Shaping a minibinder for a Bacillota 4Fe-4S binding domain protein

The surface this binder covers spans several beta strands, one side of a helix and the loops around them. It belongs to a 4Fe-4S binding domain protein from Bacillota, and the sequence here may be just one domain of that protein. All structures and shifts in binding below are computed predictions, untested by experiment.

The target: MGQYFNVKKNFGFGCMRLPLKGKDIDYENFSKMVDVFLENGFNYFDTAHGYMDGKSELALKKCLTTRYPRDQYVLTDKLSTHHFNRQEEIRPLLESQLQACGVEYFDFYLMHAQDKNIFDD

The starting minibinder, 81 residues long: MRRYTVEVALLDGSAPLRVEARARDPVDLARRIVRELERHGYPVADASVTSFPGDPDDFVLVLNGPDGALPPLIDSIRIDD

This is the structural model for those sequences.
């Protein structure tokens, strides 16, 4: 079994269902989860613009990307066809996602069809 | 359809899980892996597979834990012939 460059253990942290404190993301708990994940040798994080109404990307900025050097993690974000109608809309959307996540690049930027959710048969 | 024998090792010190399943692709295989995790008391709230060009057996399994908890941490997935 091959290994993609920089992805460790073929396993990733899904950021679709982050811990909540009331109606807000529990940033302290999520930060602890990020710490545990990285300390155990994992490095792959997966989010999307629509996850938690945009709060998932913002939480990654606060809990991961401002706290760890950029080369210690692999960050995937996704382009959803629900968020644009024309190709020229893609770059502004990507730039907004980069700013929300607090990074200058994503290691992978996927069209929605490049990953498969196993519960949505 | 391929027959897969997969060994899933977890970080919690438990014995590795063996998953024997017929599956068409990594998504189908991942579904079987998650089902076995749940059968052994490891709840998973959501899961997906990210596949990259090249080897069809080379993928990243992405898990979400229930109620904002950590998902089961999978140290390794080995696919035997």
């Amino acid at each position: 079994m091959g290994q993609y460059f920089n992805v460790k253990k073929n396993f990733g942290f899904g950021c679709m269902r982050l811990p909540l404190k009331g109606k807000d993301i529990d940033y302290e708990n999520f930060s602890k989860m990020v710490d545990v994940f990285l300390e155990n040798g994992f490095n792959y994080f997966d989010t999307a613009h629509g996850y938690m109404d945009g709060k998932s990307e913002l939480a990654l900025k606060k809990c991961l990307t401002t706290r760890y050097p950029r080369d210690q993690y692999v960050l995937t974000d996704k382009l959803s066809t629900h968020h644009f109608n024309r190709q020229e809309e893609i770059r502004p959307l990507l730039e907004s996602q980069l700013q929300a996540c607090g990074v200058e690049y994503f290691d992978f930027y996927l069209m929605h069809a490049q990953d498969k959710n196993i519960f949505d048969d | 359809m391929r027959r897969y024998t997969v060994e899933v090792a977890l970080l919690d010190g438990s014995a590795p899980l063996r998953v024997e399943a017929r599956a068409r692709d990594p998504v189908d295989l991942a579904r079987r892996i998650v089902r076995e995790l749940e059968r052994h008391g490891y709840p998973v709230a959501d899961a997906s597979v990210t596949s990259f060009p090249g080897d069809p057996d080379d993928f990243v399994l992405v898990l979400n834990g229930p109620d904002g908890a950590l998902p089961p941490l999978i140290d390794s997935i080995r696919i035997d012939d």

In the starting model, the binder's fourth strand pairs with the target backbone at Asn10, Gly12 and Gly14. Its first helix and third strand meet the target loop running from Lys116 to Phe119, while its Leu70 and Leu73 rest against the target helix. Each round makes one mutation in the incumbent, the best design so far, and is compared with it.

Round 1 tries L73E in the binder's fifth strand, and it is predicted to diminish binding sharply. Leu73 lies against the target's Phe37 and Phe42, an oily patch where burying a charged glutamate would probably be costly. The variant cannot be placed reliably on the target, so its contacts are unknown. Leucine stays.

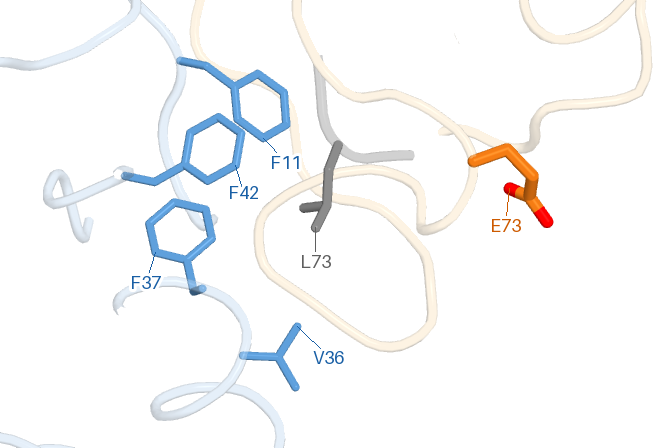
L73E overlaid on the earlier pose, with the old side chain gray, the new one orange, and target Phe11, Val36, Phe37 and Phe42 blue. Only one of the repeated predictions is pictured each time, with dashes for its possible hydrogen bonds; the text follows the consensus of the predictions, so the two can differ.

In round 2, A47H in the third strand leaves predicted binding about the same. Ala47 touches target Ile118 and shares a backbone hydrogen bond with it. Histidine finds no lasting partner, and the binder's first helix loses contacts with target Lys116 and Ile118, though its Leu73 gains target Phe11. The contacts do not explain why these losses cost so little. The incumbent stands.

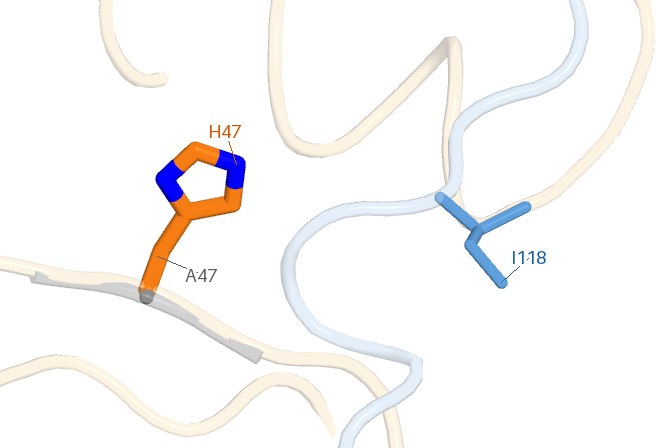
A47H beside target Ile118.

Round 3 brings the loop mutation L11A, with no appreciable change in predicted binding. The binder's Leu11 reaches target Asn40 and Phe42, whereas the shorter alanine holds no steady contact. That suggests this piece of packing contributes little. The mutation is not kept.

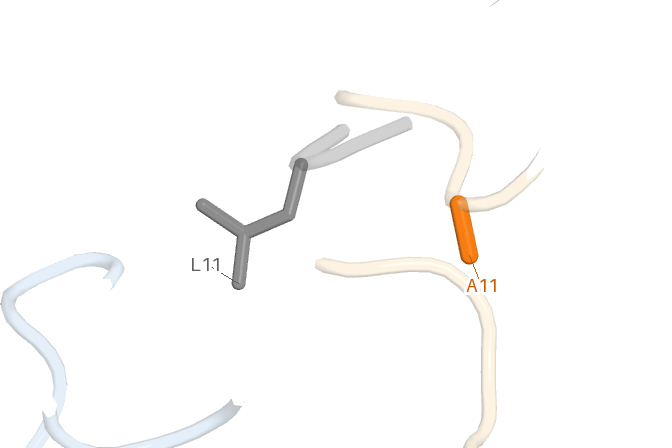
L11A with the old binder overlaid on the new pose and no target residue near enough to draw.

N64A, in the fourth strand, is predicted to boost binding in round 4. Asn64 contacts target Gly14 and Arg17 and hydrogen bonds to the backbone of Met16 and Arg17; alanine only grazes Gly14 and Met16. Meanwhile, binder Ala47 takes over from binder Asp46 against target Phe119, and binder Leu73 picks up target Phe11. A polar side chain must shed water to enter an interface, and asparagine's bonds may not repay that cost here. This variant becomes the incumbent.

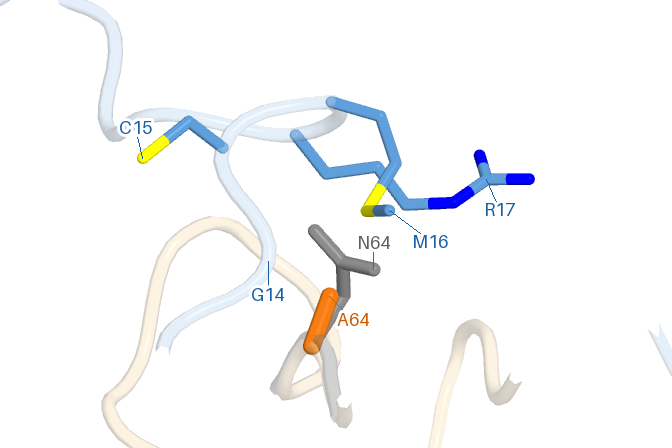
N64A with target Gly14, Cys15, Met16 and Arg17.

Round 5 makes P53G in a binder loop, which is predicted to boost binding. Proline merely brushes target Tyr4, but glycine hydrogen bonds to it through the backbone. The binder's Ser51 and the backbone of its Phe52 also gain bonds to Tyr4, while its Phe59 loses a backbone bond to target Asn10. Removing proline's rigid ring plausibly lets the loop settle around the tyrosine. P53G joins N64A in the incumbent.

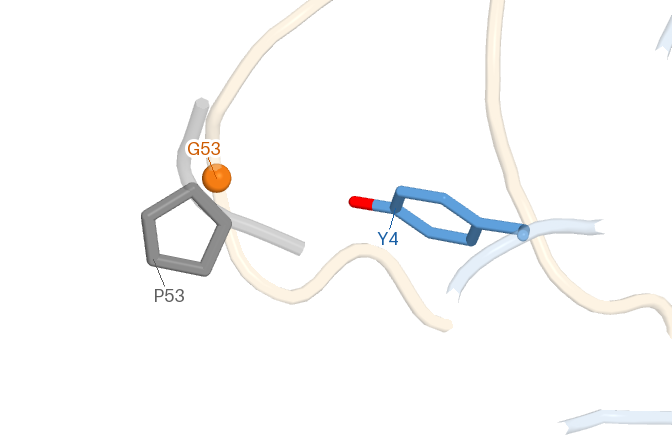
P53G next to target Tyr4.

Round 6 puts A30Y in the first helix, and the prediction is greatly diminished binding. Ala30 sits just within reach of target Ile118. Tyrosine makes no stable contact, and the surroundings loosen: binder Val34 leaves Ile118, binder Ala47 loses its backbone bond to that residue, and binder Asp46 loses its hydrogen bond to target Asn117. The large ring probably crowds this target loop out of position. Alanine remains.

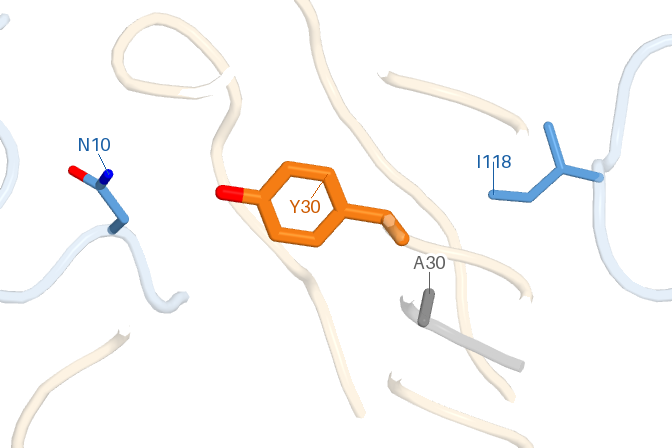
A30Y with target Asn10 and Ile118.

In round 7, F59L, in the loop before the fourth strand, is predicted to diminish binding steeply. Phe59 rests on target Met1, while leucine only skims Asn10. Binder Gly68 and Pro71 find new contacts, but hydrogen bonds disappear between binder Val49 and target Lys116, and from binder Ser51 and Phe52 to target Tyr4. Such scattered changes suggest that phenylalanine helps seat the whole binder, and it is retained.

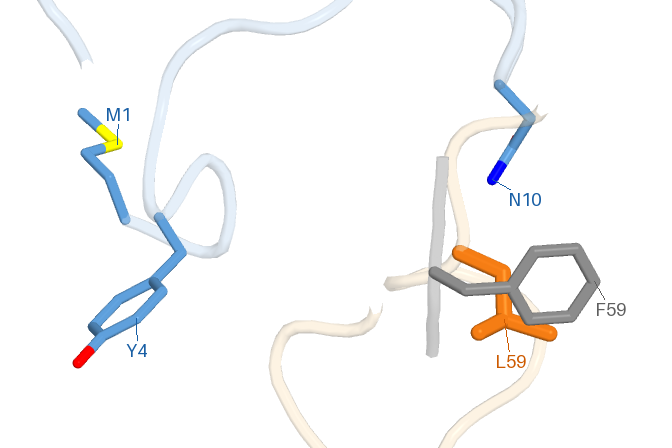
F59L among target Met1, Tyr4 and Asn10.

Round 8 tests F59Y at the same position, and it is predicted to diminish binding, though less severely. Tyrosine also trades target Met1 for a faint touch on Asn10, and a new salt bridge from binder Arg31 to target Asp121 appears not to compensate. An aromatic ring alone seems insufficient: the site may need phenylalanine's shape without a polar hydroxyl. The incumbent holds.

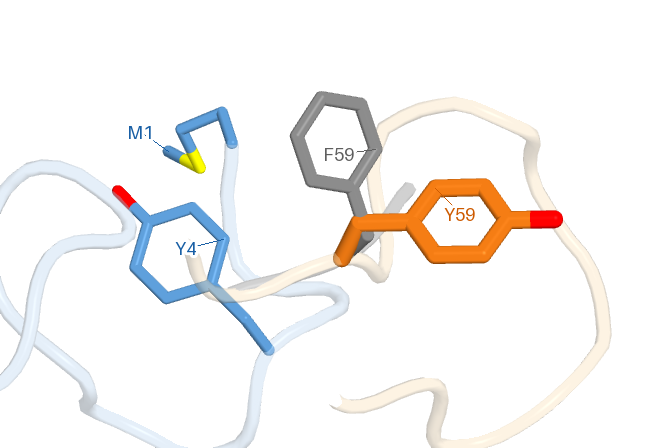
F59Y near target Met1 and Tyr4.

With L73F, round 9 returns to the fifth strand, and predicted binding diminishes. Phenylalanine keeps leucine's target partners, Phe37, Asn40 and Phe42, and adds Phe11 and Val36. Elsewhere, however, binder Ser51 and Gly53 lose their bonds to target Tyr4, and binder Phe52 leaves target Phe5. Extra bulk may improve local packing at the expense of the overall fit. Leucine stays, having outdone both a charged and a larger replacement.

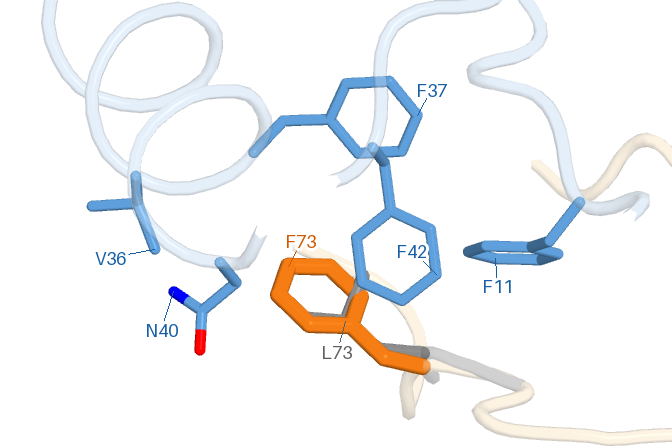
L73F against target Phe11, Val36, Phe37, Asn40 and Phe42.

The loop mutation F52Y makes little difference to predicted binding in round 10. Phe52 nestles among target Tyr4, Phe5, Tyr44, Phe108 and Leu110. Tyrosine keeps the backbone bond to Tyr4 but lies against Leu110 and Gln114, and binder Ser51 and Gly53 release Tyr4. New links from binder Arg31 to target Asp121 and binder Asp58 to target Gly2 may balance the losses. The mutation is set aside.

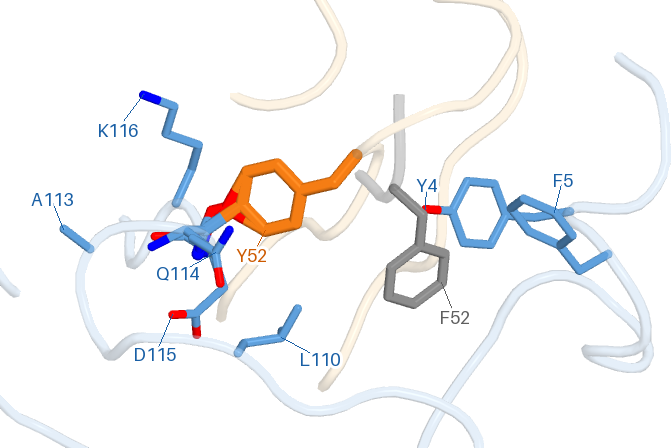
F52Y with nearby target residues, including Tyr4, Phe5, Leu110 and Gln114.

Round 11 introduces L61H in the fourth strand, which is predicted to diminish binding heavily. Histidine preserves the backbone pairing with target Asn10 and Gly12 but loses leucine's contact with Phe11, and binder Ser51 lets go of target Tyr4. Strand pairing apparently needs nonpolar packing beside it here, which the more polar histidine supplies poorly. Leu61 is kept.

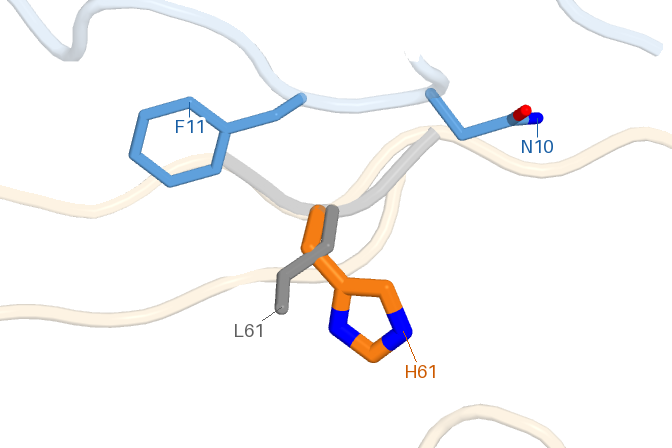
L61H alongside target Asn10 and Phe11.

In round 12, A69F, in the loop after the fourth strand, is predicted to diminish binding. Both side chains make only glancing contact with target Met33, so the ring adds no real packing. Binder Phe59 regains its backbone bond to target Asn10, but binder Ser51 and Gly53 lose their bonds to target Tyr4, and binder Phe52 loses target Phe5. Those distant losses may account for the result, though their cause is unclear. The incumbent is unchanged.

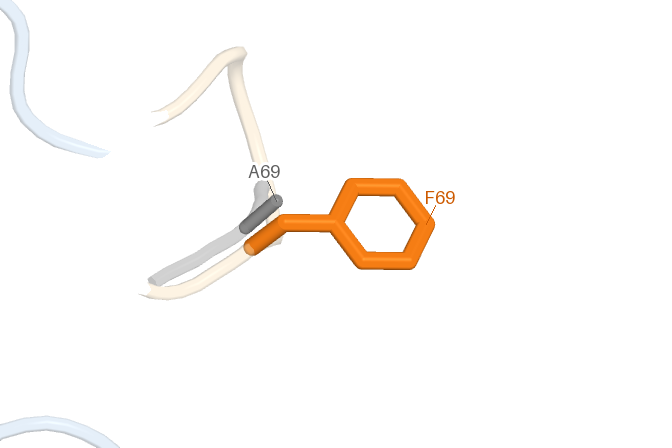
A69F, with no target residue close enough to show.

Round 13 makes P72K, just before the fifth strand, and predicted binding is strongly diminished. Proline lightly touches target Phe11, whereas lysine lies against Met33. Despite gains elsewhere, including a backbone bond from binder Gly68 to target Arg17, the binder's Ser51, Phe52 and Gly53 all lose their hydrogen bonds to target Tyr4. Proline's value here may lie in holding the backbone in shape. It stays.

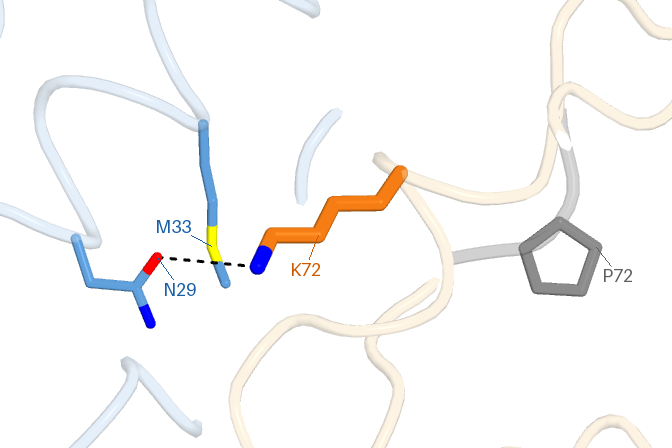
P72K near target Asn29 and Met33, with the old binder overlaid on the new pose.

Round 14 places T50V in the third strand, and it is predicted to boost binding. Threonine and valine both sit at the fringe of target Tyr4, Tyr44, Asp46, Leu110 and Asp115, and the only added contact is between binder Val60 and target Tyr4. The contacts explain little, but swapping a hydroxyl for a methyl group keeps the branched shape and may make the residue easier to bury. T50V is carried forward with N64A and P53G.

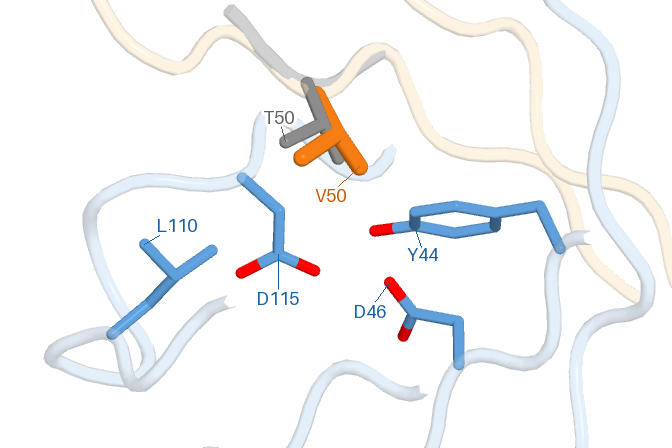
T50V amid target Tyr44, Asp46, Leu110 and Asp115.

V62Y, in the fourth strand, is predicted to diminish binding by a wide margin in round 15. Valine sits on target Gly12, Tyr44 and Asp46. Tyrosine keeps these, adds Gly14 and Met16, and hydrogen bonds to the target's Asp46 and Asp115. Yet binder Ala47 loses target Phe119, and binder Ser51 and Phe52 lose their bonds to target Tyr4. The larger residue may act as a wedge in the middle of the interface. Valine remains.

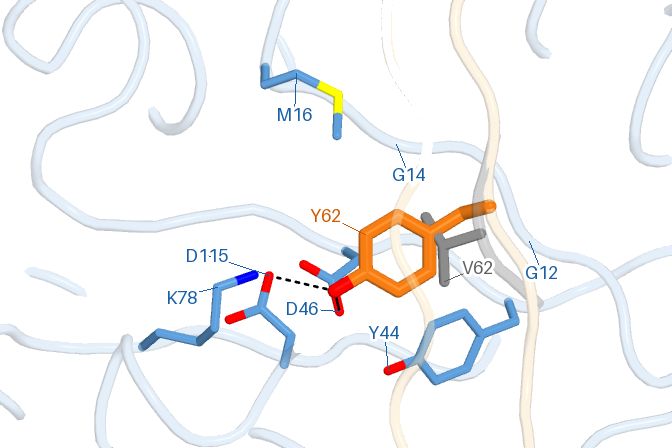
V62Y with surrounding target residues, including Gly12, Gly14, Met16, Tyr44, Asp46 and Asp115.

Round 16 tries G68A in a loop, and predicted binding holds roughly level. Glycine hovers at the edge of target Arg17, Leu18, Pro19 and Met33, while alanine forms a backbone hydrogen bond to Asn29. This looks like an even exchange, and the incumbent keeps glycine.

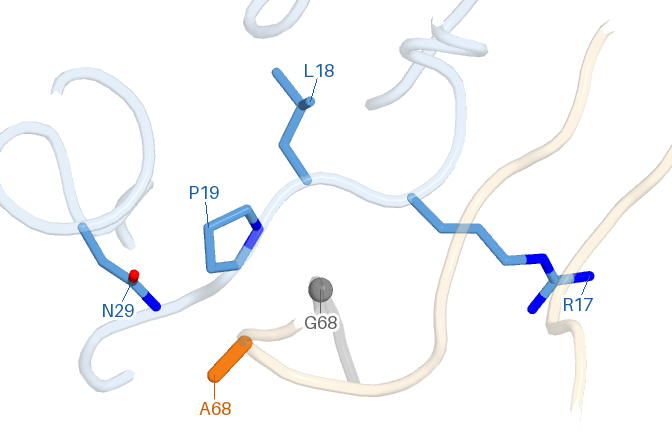
G68A near target Arg17, Leu18, Pro19 and Asn29.

In round 17, A45M in the third strand leaves predicted binding essentially unchanged. Alanine's backbone hydrogen bond to target Arg17 gives way to methionine packing against the same residue. One interaction seems to substitute for the other, and the mutation is not adopted.

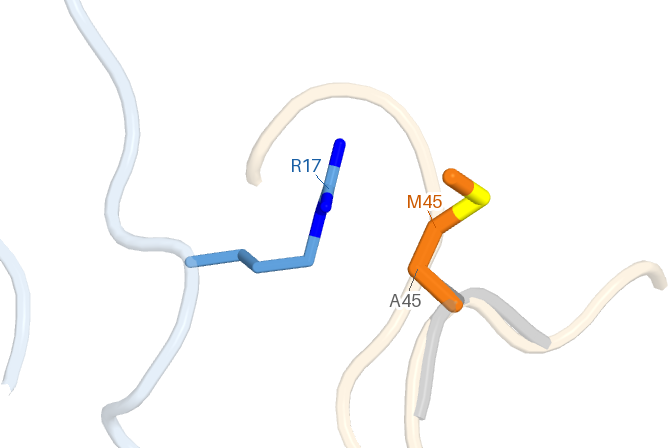
A45M beside target Arg17.

The best design overall carries N64A, P53G and T50V. Its interface is modelled with confidence, and it is predicted to bind far better than the starting design.

Its sequence: MRRYTVEVALLDGSAPLRVEARARDPVDLARRIVRELERHGYPVADASVVSFGGDPDDFVLVLAGPDGALPPLIDSIRIDD

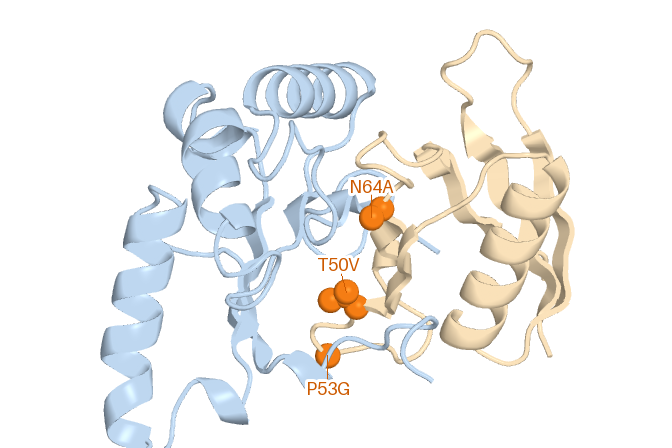
The whole final complex, with the target pale blue, the binder pale orange and the side chains changed from the start shown as orange spheres.

Against this target, the predictions favor a binder strand that pairs with the target backbone from Asn10 to Gly14 and carries nonpolar side chains of modest size. On the binder, that means Val60 and Val62 against target Tyr44, Leu61 and Leu63 against target Phe11, and a small alanine at position 64. The target helix suits the binder's Leu70 and Leu73, and phenylalanine is the best of the residues tried at binder position 59.

They also favor a binder loop that can hydrogen bond to target Tyr4, with flexible glycine at position 53, an aromatic ring at 52 and valine nearby at 50. Binder position 30 does better with alanine than tyrosine beside target Ile118, and position 72 with proline than lysine. Binder positions 11, 45, 47 and 68 tolerate the substitutions tried.

What the predictions discourage is charge at binder position 73, a polar ring at 61, and added bulk at 30, 62, 69 or 73. A larger side chain can collect new neighbors while contacts elsewhere come apart, often around target Tyr4, so the favored residue is the one that lets the rest of the interface stay seated.